# Minibinder variants against ribosomal protein bS18-alanine N-acetyltransferase

The target is [ribosomal protein bS18]-alanine N-acetyltransferase from Betaproteobacteria.

Target sequence: MILRPVAYNELPELASLDARANRSPWSLFSYQQSASQPQHQIIGAYDEGGELLGACVFSQVLDEGEILQLCIRYEKQRNGYAYQLLEQICNDLREQQVNQIFLEVMVGNLAAINLYHKIGFNVISTRKNYYNVNGKYIDALVMAKQL

Starting binder: MISDEEFREQASAILNRAAEAIEEAQEVYEELKASGKASEEQIAAVKALLYELRLNARDLRRLFQDYL

Co-folded model of the target and the binder:
């Protein structure tokens, strides 16, 4: 697995991958808007043949980081790629003097919550009715990891 | 009435302005630290405002995603 920035012209493929991979996917517009943000990075995971396996969008402001989106190609899930990608991003952020990383996740997204616990994130608060999924409001867990 | 396209343009413009403000505030923060003229209390206050700007930008992005 090779990690590198996702090029702007790869964002349509990333958005299509995300739409199949996640219940709350990012649109192409969201990826393009994020790519224009100086605090954001979009890091992709690629196989030996150069195929995009997934990506993570994250941000940094001073010594705090935030995971904004994570997706792995549906057919490649449950192979440890998300864990490896997040672990490397956390290591890179630590090297950049980041001492804490945050994220938000839907209460019912048990697979993601379990992954984040494995990496060392812990729940620190709850945001009521934070997500709107087809008119239904869902709570978010706020999770944090100390670096 | 605002079209979907106009909404996306305005949402993007708002997020871009927030990002620029955060970049500028980070530069000011680093200058204050390097100058030695600001107290530890003043430096902590600027840092707290920077974190609030980041949280506001995150919340706006989340809100805009619900409508885009």
């Amino acid at each position: 697995m090779i990690l590198r920035p996702v090029a702007y012209n790869e964002l349509p493929e990333l958005a299509s991958l995300d739409a199949r991979a996640n219940r709350s996917p990012w649109s192409l517009f969201s990826y393009q808007q994020s790519a224009s943000q100086p605090q954001h990075q979009i890091i992709g995971a690629y196989d030996e043949g150069g195929e995009l396996l997934g990506a993570c969008v994250f941000s940094q402001v001073l010594d705090e980081g935030e995971i904004l989106q994570l997706c792995i190609r549906y057919e490649k899930q449950r192979n440890g790629y998300a864990y490896q990608l997040l672990e490397q991003i956390c290591n890179d952020l630590r090297e950049q003097q980041v001492n804490q990383i945050f994220l938000e996740v839907m209460v019912g997204n048990l697979a993601a919550i379990n992954l984040y616990h494995k990496i060392g994130f812990n729940v620190i608060s709850t945001r009521k009715n934070y997500y709107n999924v087809n008119g239904k409001y869902i709570d978010a867990l706020v999770m944090a990891k100390q670096l | 009435m605002i079209s979907d396209e106009e909404f996306r343009e305005q949402a993007s413009a708002i997020l871009n302005r927030a990002a620029e403000a955060i970049e500028e505030a980070q530069e000011v923060y680093e200058e204050l630290k390097a100058s030695g003229k600001a107290s530890e209390e003043q430096i902590a206050a600027v840092k707290a405002l920077l974190y609030e700007l980041r949280l506001n930008a995150r919340d706006l992005r989340r809100l805009f995603q619900d409508y885009l």

All structures and binding outcomes here are computational predictions, and none has been measured.

## 1. p.Ser12Ala and p.Glu30Tyr

Predicted affinity is essentially unchanged. On the binder's first helix, Ala12 rests against target Phe29 as the serine does, while Tyr30 makes fuller contact with target Leu62, which the glutamate only grazes. The added contact brings no evident net benefit, and the starting design remains the incumbent.

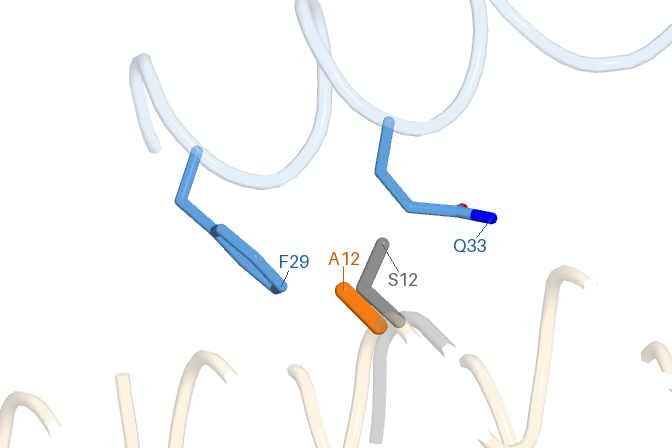
The p.Ser12Ala substitution beside target Phe29 and Gln33, with the old side chain gray, the new one orange and target residues blue. These views use one predicted model apiece and draw its polar contacts as dashes; only those that persist from model to model count as bonds in the text.

## 2. p.Gln26Trp and p.Asp66Asn

The calculation strongly disfavors this variant and cannot place it reliably on the target. In the incumbent, binder Gln26 lies against target Val61 and hydrogen-bonds to the backbone of Leu62, whereas binder Asp66 hardly reaches target Asn132. Replacing a hydrogen-bonding amide with a bulky indole seems the likelier problem, though the substitutions are not tested separately. Neither is kept.

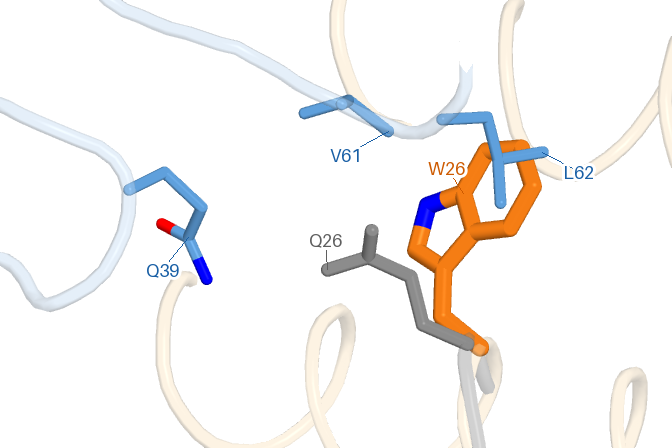
The p.Gln26Trp substitution near target Gln39, Val61 and Leu62, with the variant overlaid on the incumbent's pose.

## 3. p.Arg8Ile and p.Ala19His

Predicted affinity rises, and this variant becomes the incumbent. On the binder's first helix, Ile8 takes over the arginine's contact with target Phe29, a ring that Ala11 and Leu15 now also touch. Binder His19 keeps the backbone hydrogen bond to target Gln39 and reaches Gln37, which alanine does not. Better coverage of either patch could outweigh the loss of the hydrogen bond between binder Tyr51 and target Asp63.

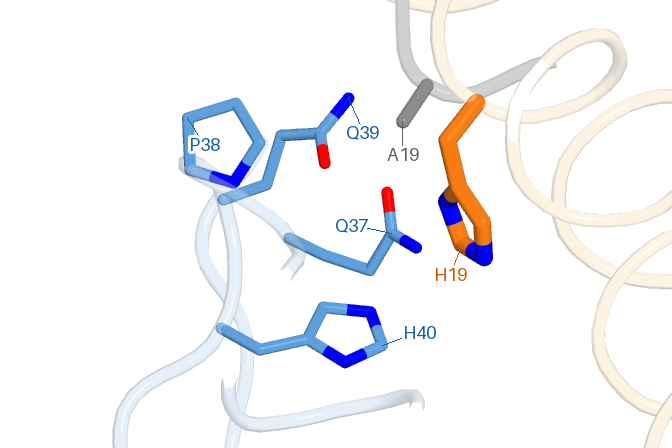
The p.Ala19His substitution with target Gln37, Pro38, Gln39 and His40.

## 4. p.Leu15Ile and p.Arg58Tyr

Predicted affinity falls sharply, leaving no dependable model of the complex. The incumbent's Leu15 contacts target Phe29 and Gln33, and its Arg58, on the second helix, forms salt bridges with target Glu66 and Glu104. Tyrosine cannot replace that charge pairing, and β-branched isoleucine may fit the helix less well. Either could contribute, and the incumbent stands.

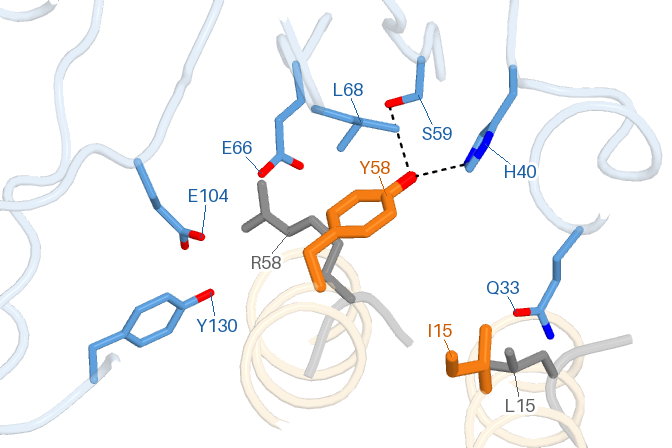
The p.Arg58Tyr and p.Leu15Ile substitutions with target residues including Gln33, Glu66, Leu68 and Glu104.

## 5. p.His19Tyr and p.Arg54Ile

This pair is heavily disfavored by the calculation and is dropped. Binder Tyr19 preserves the histidine's contacts and adds one with target His40. On the second helix, binder Ile54 still touches target Val61 but gives up the arginine's salt bridges to Glu64 and Glu66. Leaving those carboxylates without this positive partner is the more plausible cost.

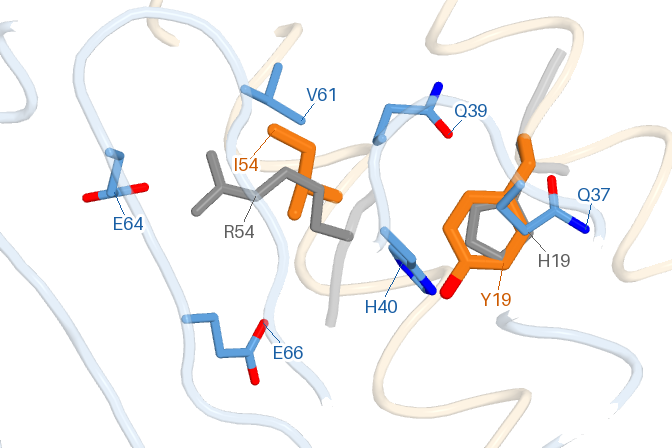
The p.His19Tyr and p.Arg54Ile substitutions with target Gln37, Gln39, His40, Val61, Glu64 and Glu66.

## 6. p.Ile8Val and p.Lys47Ile

A steep fall in predicted affinity rules this variant out, and its placement is uncertain. Valine shortens the binder side chain that meets target Phe29. Isoleucine removes the charge of binder Lys47, which pairs with target Asp63 and lies against Glu64. A hydrocarbon probably suits that acidic edge poorly, although the valine may share the blame.

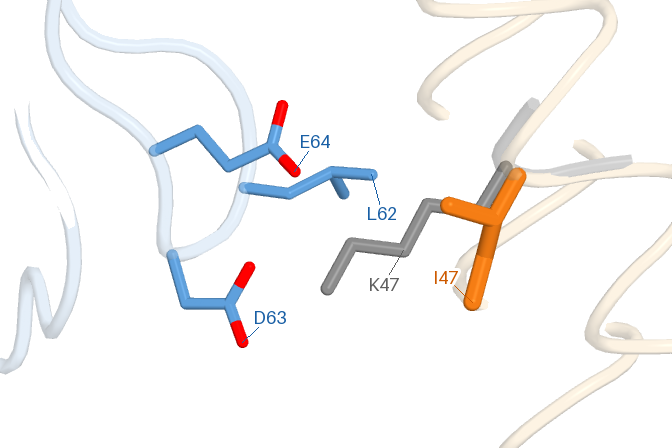
The p.Lys47Ile substitution near target Leu62, Asp63 and Glu64, with the variant superposed on the incumbent's pose.

## 7. p.Asn16Asp and p.His19Arg

The calculation disfavors this variant by a wide margin and finds no reliable binding arrangement. Both binder positions face target Gln37 in the incumbent: Asn16 hydrogen-bonds to it, and His19 rests against it. The substitutions put new charges beside this polar loop and exchange a compact ring for a long, flexible chain. This comparison cannot separate their effects, and the incumbent is retained.

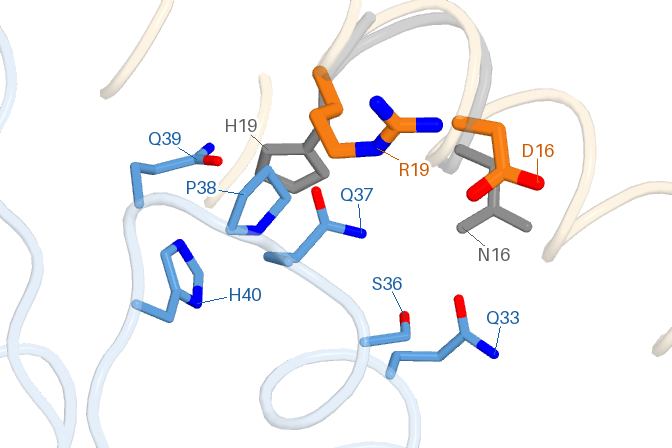
The p.His19Arg and p.Asn16Asp substitutions with target Gln33 and the stretch from Ser36 to His40.

## 8. p.Ser12His and p.Leu50Tyr

Predicted affinity drops greatly, with no trustworthy docked structure, so the incumbent stays. In it, binder Ser12 hydrogen-bonds to target Gln33 and binder Leu50 sits against target Leu62. Each is replaced by a larger aromatic residue. Crowding at one or both sites is a reasonable inference, but there are no dependable new contacts to confirm it.

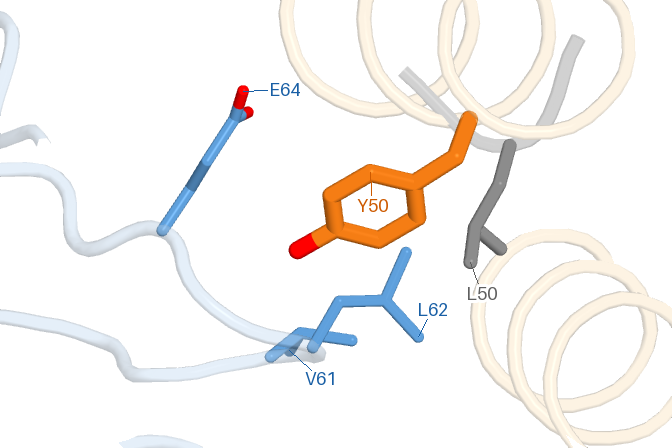
The p.Leu50Tyr substitution with target Val61, Leu62 and Glu64.

## 9. p.Arg54Leu and p.Gln65Thr

The variant is strongly disfavored by the calculation and discarded, its position on the target unresolved. Leucine at binder position 54 cannot make the salt bridges to target Glu64 and Glu66. Binder Gln65, near the end of the second helix, hydrogen-bonds to the backbone of target Pro25 and Ser27 and to the Ser27 and Ser30 side chains. Threonine is probably too short to reproduce this network, so both polar anchors are at risk.

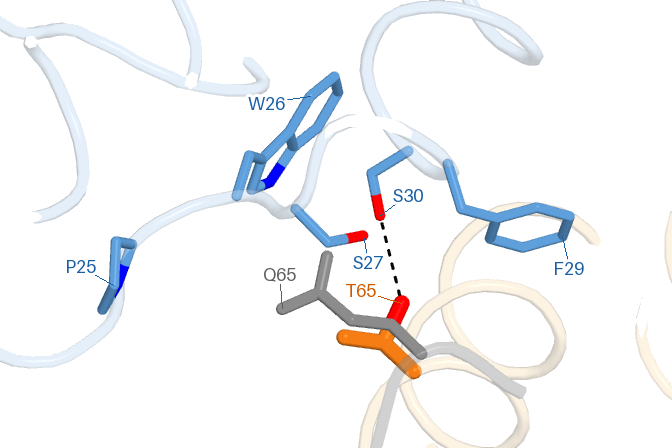
The p.Gln65Thr substitution with target Pro25, Trp26, Ser27, Phe29 and Ser30.

## 10. p.Asn16Asp and p.Leu50Thr

The calculation favors this variant, which becomes the incumbent. Binder Asp16 keeps the hydrogen bond to target Gln37, and the smaller Thr50 still touches target Leu62. Nearby, binder His19 gains a further hydrogen bond to target Gln39 and a contact with His40, while binder Ile22 regains contact with Gln39. The benefit may come from closer seating against this loop. Since Asp16 is tolerated here, the fall in variant 7 more likely reflects Arg19 or that particular combination.

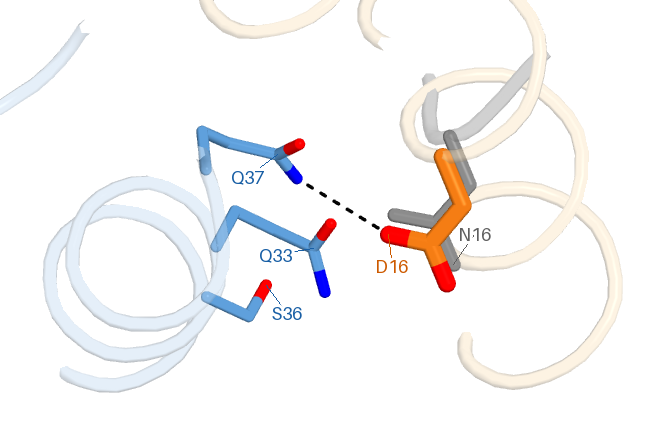
The p.Asn16Asp substitution with target Gln33, Ser36 and Gln37.

## 11. p.Leu15Phe and p.Leu68Phe

Predicted affinity falls substantially, and neither substitution is retained. Binder Phe15 touches target Gln33 but loses the leucine's contact with Phe29, while Phe68 at the binder's C-terminus still meets that ring. Binder Ala11 also loses Phe29, and binder Arg61 loses its hydrogen bond to target Ser30. The larger side chains appear to disturb the fit around this target helix.

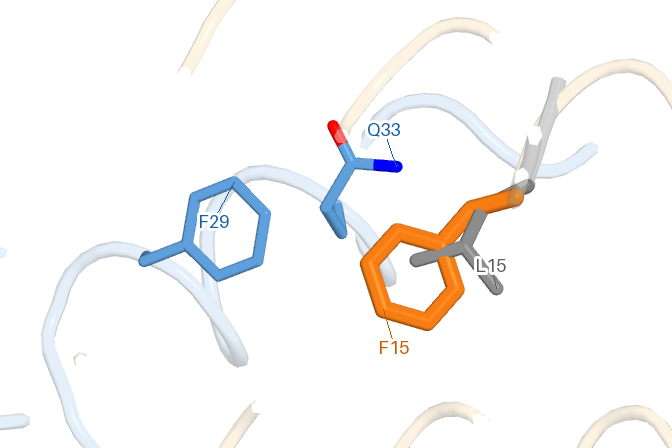
The p.Leu15Phe substitution with target Phe29 and Gln33.

## 12. p.Ile8Val and p.Gln65Leu

Predicted affinity falls, so the incumbent holds. Binder Val8 still reaches target Phe29, but its neighbors Ala11 and Leu15 no longer do. Binder Leu65 touches only target Ser30, giving up the glutamine's hydrogen bonds and its contacts with Trp26 and Ser27. A nonpolar side chain cannot satisfy those backbone and hydroxyl groups, which may account for the decline along with the thinner cover on Phe29.

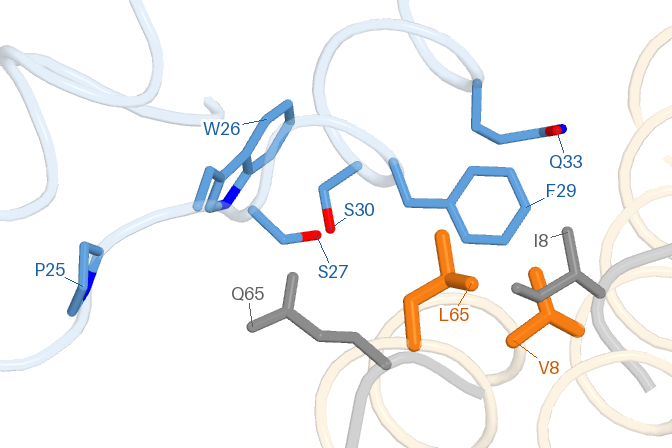
The p.Gln65Leu and p.Ile8Val substitutions with target Pro25, Trp26, Ser27, Phe29, Ser30 and Gln33.

## 13. p.Ile8Glu and p.Tyr51Arg

Predicted affinity rises, making this variant the incumbent. Binder Glu8 maintains contact with target Phe29, so that position need not be hydrophobic. On the second helix, binder Arg51 trades the tyrosine's contacts with target Val61 and Leu62, and its hydrogen bond to Asp63, for a salt bridge with Glu64. Added positive charge beside this acidic strand is an attractive explanation, though Glu8 may also contribute.

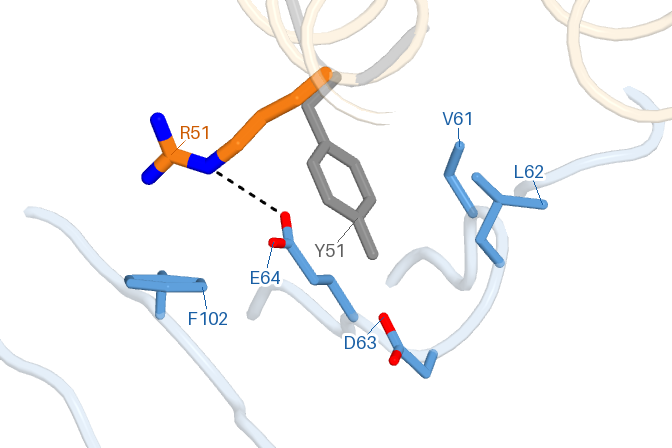
The p.Tyr51Arg substitution with target Val61, Leu62, Asp63, Glu64 and Phe102.

## 14. p.Glu23Gln and p.Thr50Lys

The calculation strongly disfavors this pair, and the incumbent is unchanged. Binder Gln23 touches target Val61 instead of contacting Pro38 and hydrogen-bonding to Gln39. Binder Lys50 leaves target Leu62 for a salt bridge with Glu64. The binder seems to shift: His19 and Ile22 lose contacts with target Gln39, and binder Glu30 approaches the like-charged target Asp63. An extra salt bridge apparently does not compensate for that displacement.

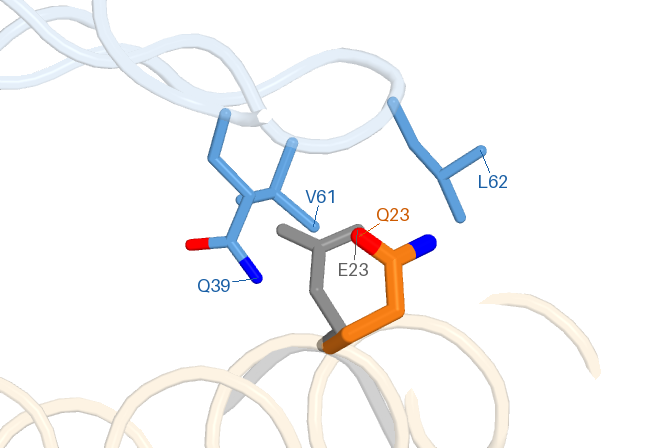
The p.Glu23Gln substitution near target Gln39, Val61 and Leu62, with the incumbent overlaid on the variant's pose.

## 15. p.Ser12Thr and p.Gln26Trp

A large fall in predicted affinity leaves the incumbent in place. Binder Thr12 preserves the hydrogen bond to target Gln33 and adds contact there. Binder Trp26 spreads across target Gln60, Val61 and Leu62 but loses the hydrogen bond to the Leu62 backbone, and binder His19 and Ile22 again lose contacts with target Gln39. Together with variant 2, this suggests that tryptophan's extra surface is a poor exchange for the glutamine's fit.

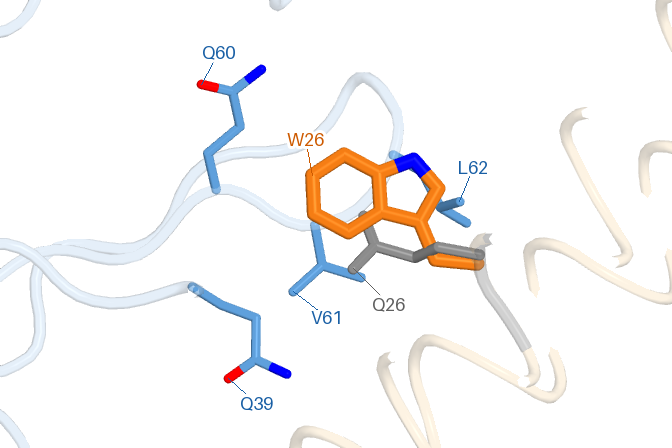
The p.Gln26Trp substitution with target Gln39, Gln60, Val61 and Leu62.

## 16. p.Glu23Ala and p.Arg54Lys

This variant is greatly disfavored by the calculation and is set aside. Binder Ala23 scarcely reaches target Gln39, losing the glutamate's hydrogen bond and its contact with Pro38. Binder Lys54 still meets target Val61 and pairs with Glu64, but no longer with Glu66. Arginine's broad guanidinium group may be needed to span both carboxylates, although the loss at position 23 could matter as much.

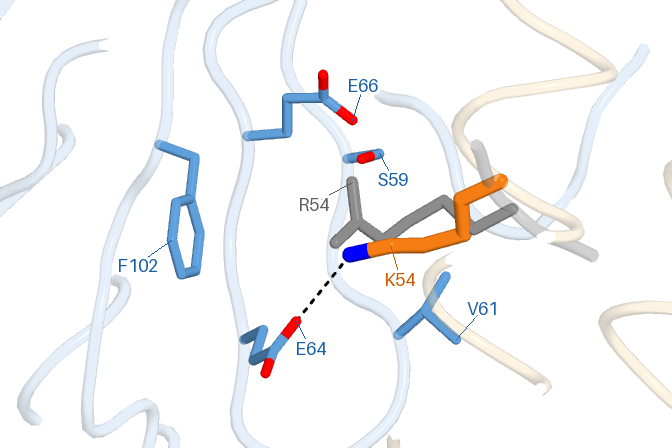
The p.Arg54Lys substitution with target Ser59, Val61, Glu64, Glu66 and Phe102.

## 17. p.Gln42Glu and p.Arg51Leu

Predicted affinity falls, and the pair is not carried forward. Binder position 42 makes no consistent target contact as either residue. Binder Leu51 touches target Val61 and Glu64 but forfeits the salt bridge, and binder Arg61 loses its hold on target Ser30. The result supports the value of a positive charge at position 51, though an indirect effect of Glu42 cannot be excluded.

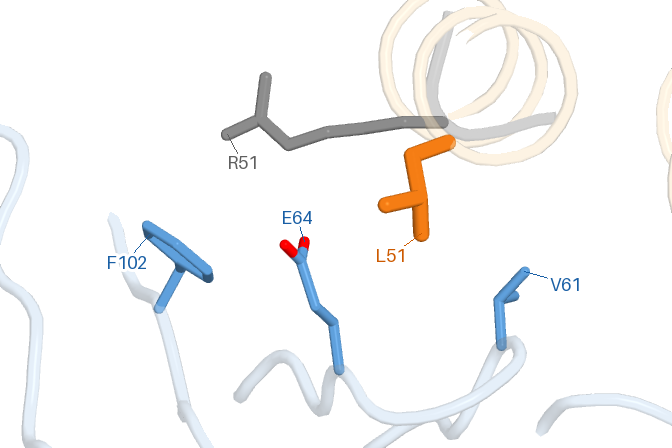
The p.Arg51Leu substitution with target Val61, Glu64 and Phe102.

## 18. p.Tyr29Asp and p.Phe64Asp

The calculation heavily disfavors this variant and yields no reliable complex, so it is not kept. In the incumbent, binder Tyr29 lies against target Leu62 and binder Phe64 against target Phe29. Aspartate replaces each aromatic ring with a short, charged group that is costly to bury and less favorable in a helix. Either substitution could undermine the interface.

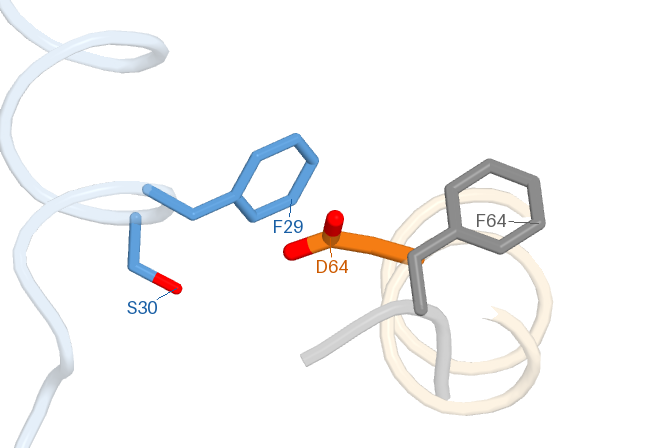
The p.Phe64Asp substitution near target Phe29 and Ser30, with the variant placed on the incumbent's pose.

## The final design and what the target favors

The best design is variant 13, which carries p.Arg8Glu, p.Asn16Asp, p.Ala19His, p.Leu50Thr and p.Tyr51Arg relative to the start. Its predicted affinity is far higher than the starting design's, and its interface is modelled with confidence.

Final binder: MISDEEFEEQASAILDRAHEAIEEAQEVYEELKASGKASEEQIAAVKALTRELRLNARDLRRLFQDYL

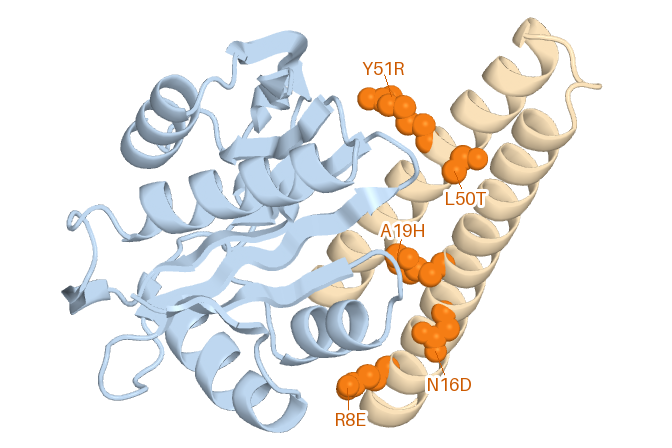
The final complex, with the target pale blue, the binder pale orange and side chains that differ from the start as orange spheres.

Because substitutions come in pairs, single-position preferences are inferences. The predictions favor positive charge facing the target's acidic residues: binder Lys47 at Asp63, Arg51 at Glu64, Arg54 across Glu64 and Glu66, and Arg58 across Glu66 and Glu104. Binder Asp59 supplies the opposite charge to target Arg127.

They also favor polar side chains of the right reach. Binder Asp16, His19 and Glu23 engage the target loop around Gln37 and Gln39, Gln26 bonds to the target's Leu62 backbone, and Gln65 serves target Pro25, Ser27 and Ser30.

Nonpolar contact centers on target Phe29, covered by binder Ala11, Leu15, Phe64 and Leu68, with position 8 tolerating varied chemistry. Target Val61 and Leu62 form another patch, met by binder Ile22, Tyr29 and a compact Thr50.

The predictions argue against hydrophobic replacements for the charged and hydrogen-bonding anchors, aspartate in place of the contacting aromatic rings, and added bulk at binder positions 15, 26 and 50. A new contact is generally a poor trade when it costs the fit around target Phe29 or Gln39.